# A minibinder for a helical patch on a bacterial RidA protein

A proline, with its rigid, nonpolar ring, sits between a phenylalanine and an alanine in a helical stretch of the target, a bacterial RidA family protein. The binder is a helical miniprotein of 84 residues.

Target sequence: MSIKRLHIGPRLSQVAVHGGVVYTAGIVADDPSADTVGQTRQILDRIDQYLAEAGSDKTRILSTTIWLADMADFPAMNSVWDQWVPAGATPPRACVESRLATPAYRVEIRVIAAVA

Starting binder: GGRGRSEREEREFERERRELEREFEEFKRYFKKEYEKKGGDKKLADSLFKSFREYLMYYLDRRNYEKALKFYEKSKENILKLLQ

All structures and outcomes here are computed from models of the interface rather than measured. Mutations always refer to the binder, and each mutant is made from, and compared with, the best design so far.

## Binder helices 2 and 3

Mutant 1, L44P/L48F, changes helix 2 of the starting design, which has no reliable placement on the target and so no contacts to assign. Swap in this pair and the binder ends up weaker in the prediction. The mutant also lacks a clear placement. Proline may disturb the helix, but its effect is not isolated.

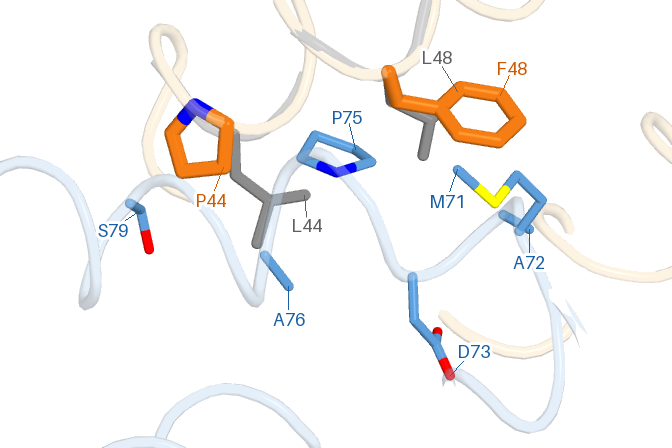
L44P/L48F near target P75, A76 and S79, with the old binder laid onto the new pose, old side chains in gray, new ones in orange and target residues in blue. Throughout, dashed lines are the polar contacts of just the one model drawn; some don't hold up in repeat predictions, and the text doesn't count them.

Mutant 2, K43E, reverses a charge on helix 2, again with no known contact. On this binder, it is predicted to bind the target much as the starting design does. The placement stays uncertain, and the starting design is kept.

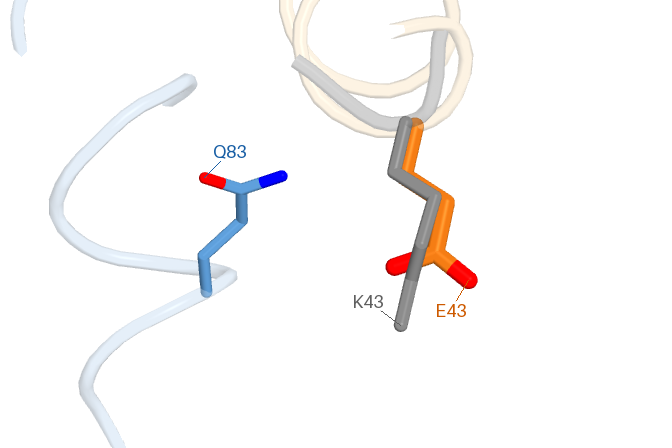
K43E beside target Q83.

Mutant 3, N78V, replaces an asparagine on helix 3 that has no assigned partner. If it goes ahead, the starting design is expected to be far outperformed. The binder now takes a definite position, with its V78 against target A72. A compact nonpolar side chain plausibly suits alanine's methyl group better than an amide does, though that contact may not explain the whole gain. N78V is carried forward.

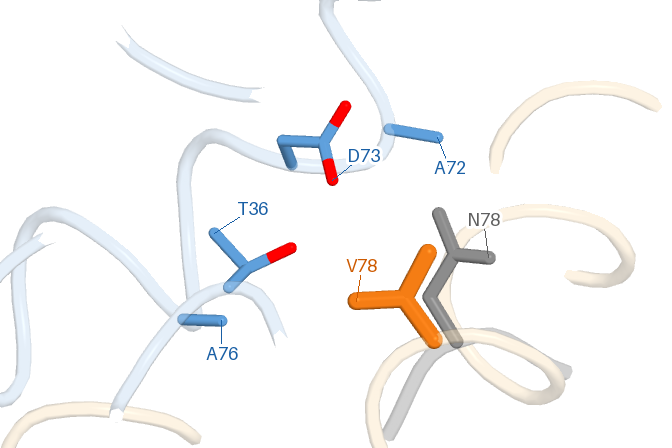
N78V among target T36, A72, D73 and A76.

## The surface around target A72, P75 and S79

Mutant 4 is L44F/F71V. Binder L44 rests on target S79, while binder F71 covers target M71, A72 and P75. The thing to know about this pair is that it greatly weakens the modelled interaction. The binder loses its defined position, perhaps through crowding at 44, lost nonpolar surface at 71, or both.

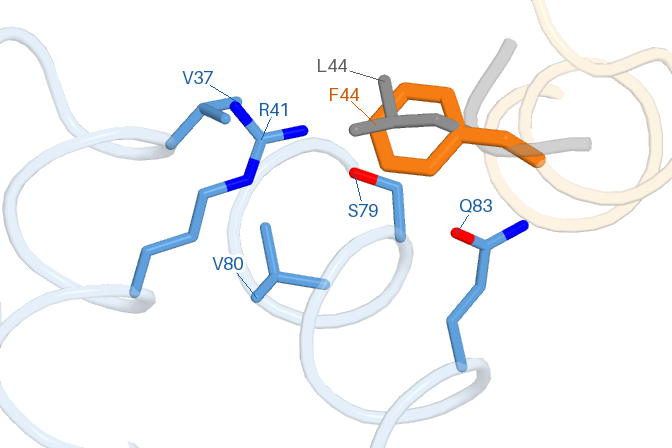
L44F near target V37, R41, S79, V80 and Q83.

Mutant 5, S51F/F71Y/S75L, alters the same ring and two serines. Binder S51 lies against target P75 and N78, hydrogen-bonding to the latter, and binder S75 hydrogen-bonds to the backbone of target A72. The binder with these mutations falls far short of the best design so far in predicted binding. No dependable pose remains. Neither serine's replacement can make a side-chain hydrogen bond, which may contribute.

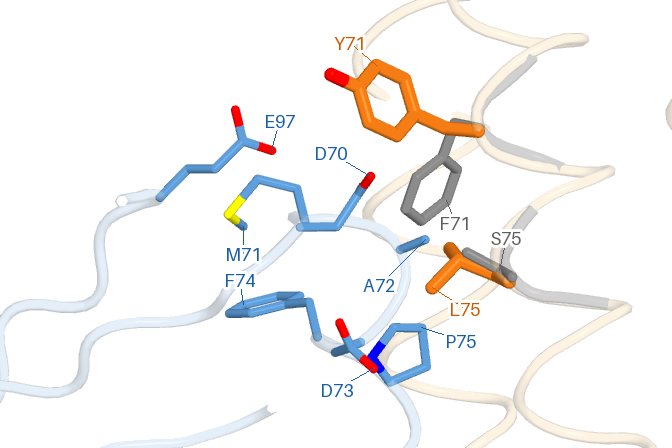
F71Y and S75L near target M71, A72 and P75, with the mutant laid onto the earlier design's pose.

Mutant 6 is S47I/V78L. Binder S47 touches target S79 and hydrogen-bonds to target D82 and the backbone of target N78, while binder V78 meets target A72. This variant behaves as a severely compromised binder in the model. Its placement is unresolved, and either lost hydrogen bonds or added bulk could be responsible.

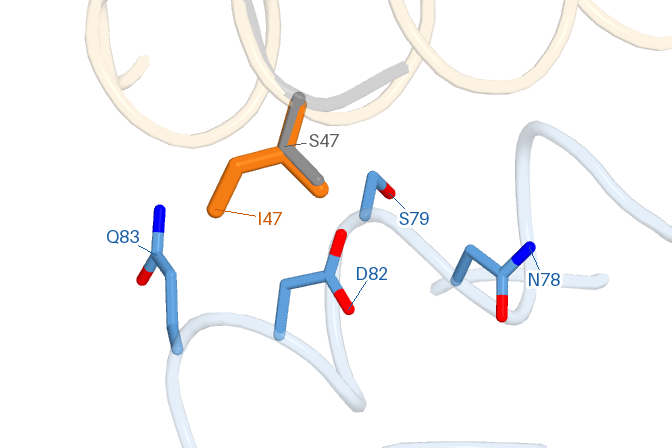
S47I near target N78, S79 and D82, with the mutant laid onto the earlier design's pose.

Mutant 7, F71N, changes only the ring that covers target M71, A72 and P75. Swap it in and the predicted binding ends up far weaker. Binder N71 keeps no consistent contact with the target, which suggests that this nonpolar patch needs a broad hydrophobic partner.

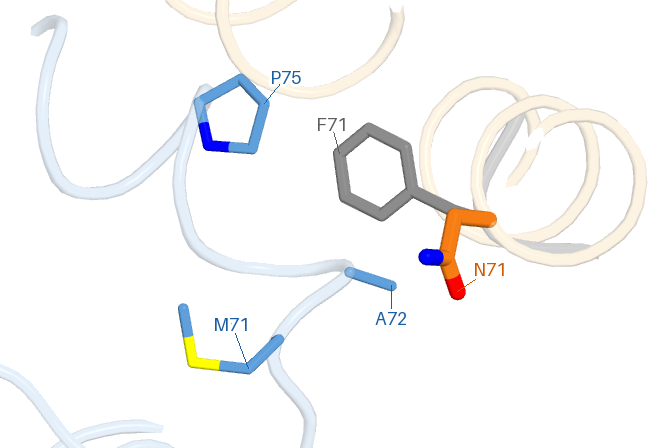
F71N facing target M71, A72 and P75.

Mutant 8, F52R, replaces a helix 2 ring that leans on target P75. As for its effect, the binder is predicted to hold the target much more loosely. It can no longer be placed reliably, probably because a flexible, charged arginine is a poor substitute for an aromatic face against proline.

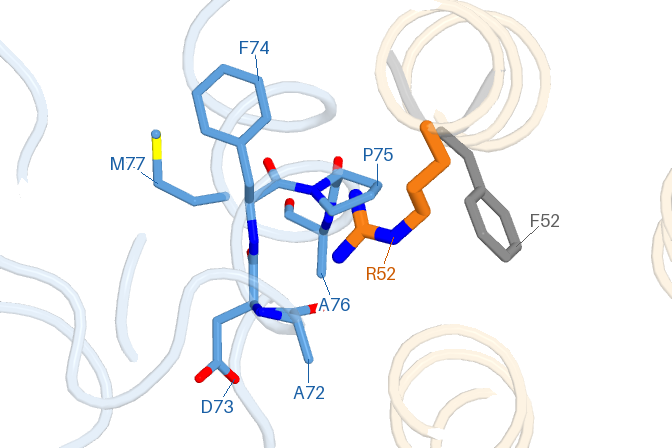
F52R near target F74, P75 and A76, with the mutant laid onto the earlier design's pose.

Mutant 9 is L44Y/K74Y/V78S. Binder L44 touches target S79, binder K74 forms a salt bridge with target D70, and binder V78 touches target A72. If these mutations go ahead, the best design so far remains the better predicted binder by a wide margin. The mutant finds no clear pose. It gives up a charge pair and alters nonpolar contacts at once, so the cause cannot be assigned.

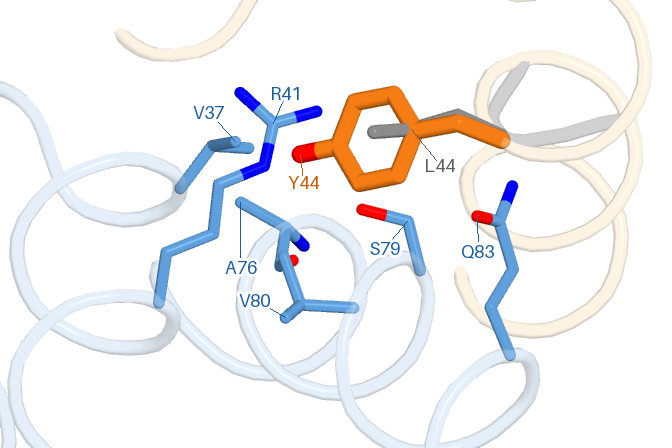
L44Y near target V37, S79 and V80, with the mutant laid onto the earlier design's pose.

Mutant 10 is S51A/F52M/V78K. Binder S51 and F52 both meet target P75, the serine also bonds to target N78, and binder V78 sits on target A72. The main point about this set is that it sharply weakens the computed interaction. The pose becomes uncertain, and the missing hydroxyl, the missing ring and the new charge are all plausible causes.

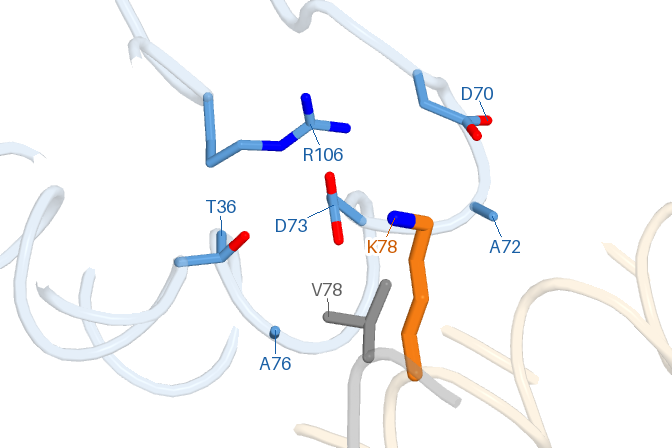
V78K near target D70, A72 and D73.

Mutant 11, L48F, enlarges a leucine that lies on target P75 and S79. The binder with L48F roughly matches the best design so far in predicted binding. Binder F48 touches target P75 and A76. Elsewhere, binder K74 gains contact with target A72 as binder V78 loses it, and binder K81 reaches target D35. These shifts may cancel out, and the leucine is kept.

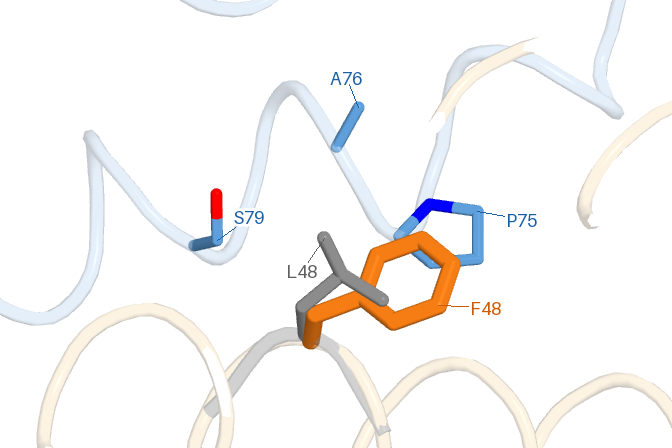
L48F beside target P75, A76 and S79.

## The edges at target D82, Q83 and F74

Mutant 12 is S47N/K50R/E77K. Binder S47 touches target S79 and bonds to target D82 and the target N78 backbone, whereas binder K50 and E77 have no lasting target partners. This variant behaves as an improved binder in the model. Binder N47 rests against target S79 and D82 without the serine's hydrogen bonds, binder R50 grazes target D82, and binder K77 makes no regular contact. These contacts do not readily explain the gain, though added positive charge may suit an aspartate-rich site. All three mutations are carried forward.

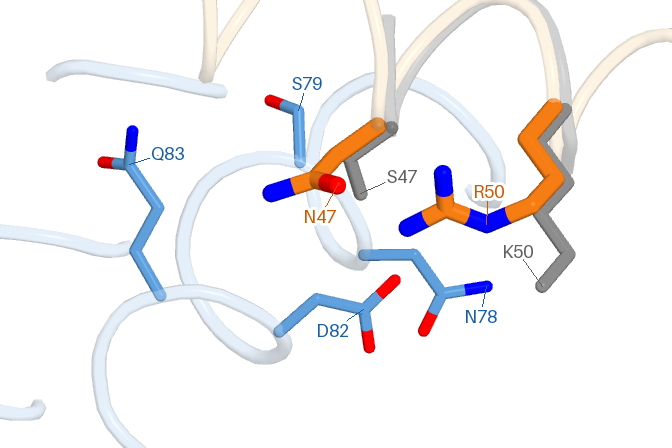
S47N and K50R near target N78, S79, D82 and Q83.

Mutant 13 is D41H/K43N. Binder D41, in a loop, hydrogen-bonds to target Q83, which binder K43 only brushes. Swap in this pair and the binder is expected to end up much weaker. Its position is no longer well defined. Losing the aspartate's hydrogen bond is a possible reason, but the two mutations are not separated.

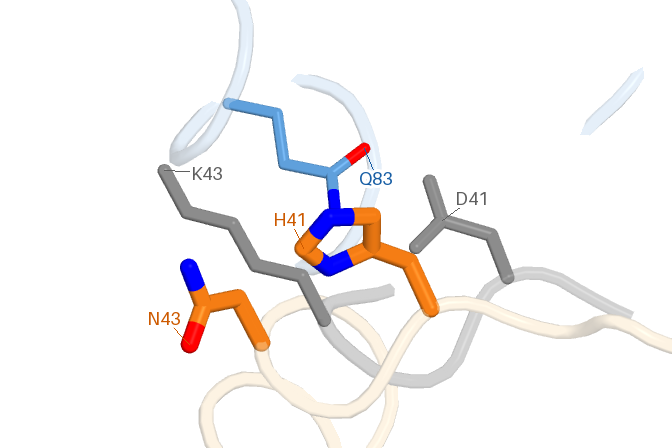
D41H/K43N beside target Q83.

Mutant 14 is K33R/Y55M. Binder K33, on helix 1, has no persistent target contact, and binder Y55 lies against target M71 and F74. With this pair, the binder is predicted to bind about as tightly as the best design so far. Binder R33 also lacks a partner, and binder M55 keeps the tyrosine's contacts, although binder L82 loses touch with target D35. Methionine seems an adequate nonpolar substitute, but this mutant is not kept.

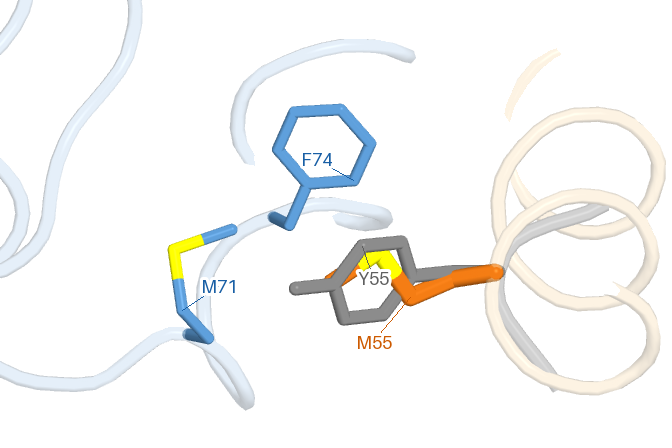
Y55M beside target M71 and F74.

Mutant 15, K43E/Y55M, changes the lysine that skims target Q83 and the tyrosine on target M71 and F74. If it goes ahead, the best design so far is outperformed in predicted binding. Binder E43 settles against target Q83, while binder M55 touches only target F74. The fuller contact with the glutamine may help, but K43E is not tested alone on this background, so the gain belongs to the pair. Both are carried forward.

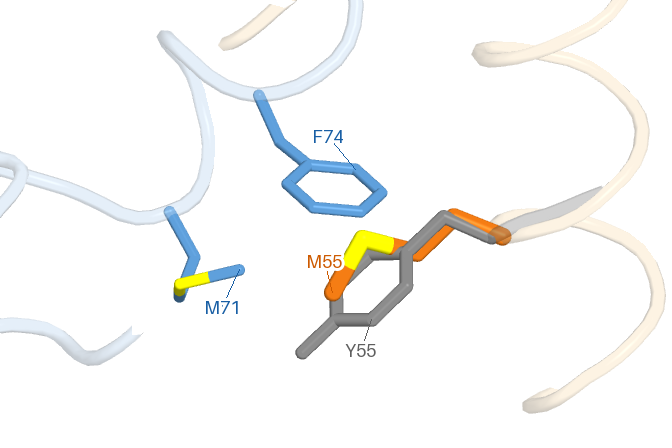
Y55M with target M71 and F74.

Mutant 16 is L44N/S51I/M55I. Binder L44 now touches target V37 and S79, binder S51 meets target P75 and bonds to target N78, and binder M55 rests on target F74. What matters about this set is that it greatly weakens the predicted interaction. No trustworthy pose emerges. A polar group beside valine, a lost hydroxyl and β-branched residues in the helix could each contribute.

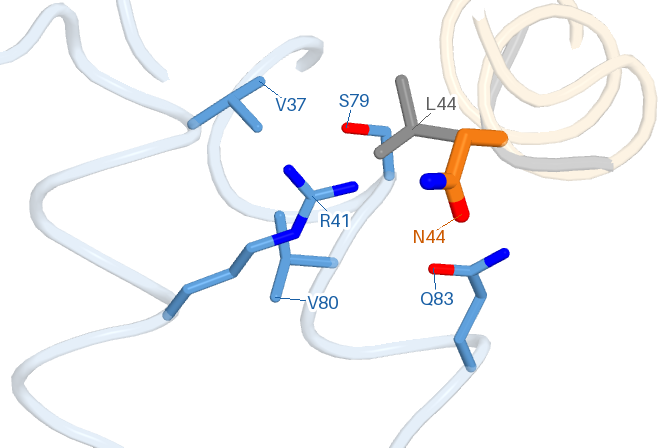
L44N near target V37, S79 and V80, with the mutant laid onto the earlier design's pose.

## The interface as a whole

The best design overall is mutant 15, which carries K43E/S47N/K50R/Y55M/E77K/N78V. It has a confidently modelled interface and is predicted to bind far better than the starting design.

Final binder: GGRGRSEREEREFERERRELEREFEEFKRYFKKEYEKKGGDKELADNLFRSFREMLMYYLDRRNYEKALKFYEKSKKVILKLLQ

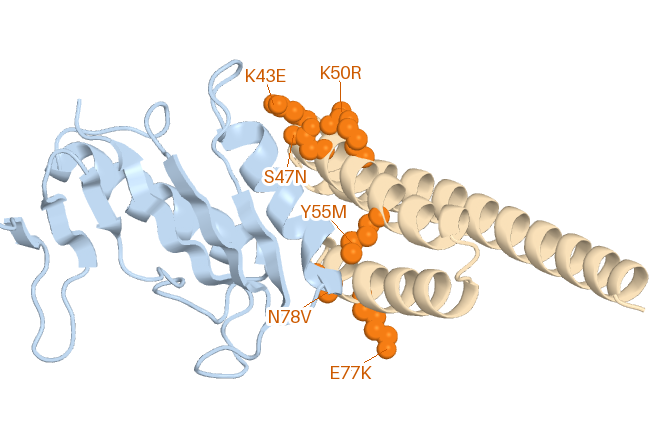
The final complex, with the target in pale blue, the binder in pale orange and side chains that differ from the start as orange spheres.

The predictions favor a nonpolar center over target M71, A72 and P75. The clearest evidence comes from single mutations, which support phenylalanine at binder positions 52 and 71 and valine at 78. Binder position 48 accepts leucine or phenylalanine, and 55 appears to accept tyrosine or methionine against target F74.

Around that center, the evidence comes from combined mutations and is less certain. The favored binder keeps L44 against target V37 and S79, small hydrogen-bonding serines at 51 and 75, K74 paired with target D70, and D41 bonded to target Q83. Its polar E43 and N47 meet target Q83 and D82, respectively. The predictions argue against trading the central phenylalanines for polar or charged residues and, more tentatively, against replacing binder L44, V78 or D41 or putting bulky hydrophobic side chains at binder positions 51 and 75.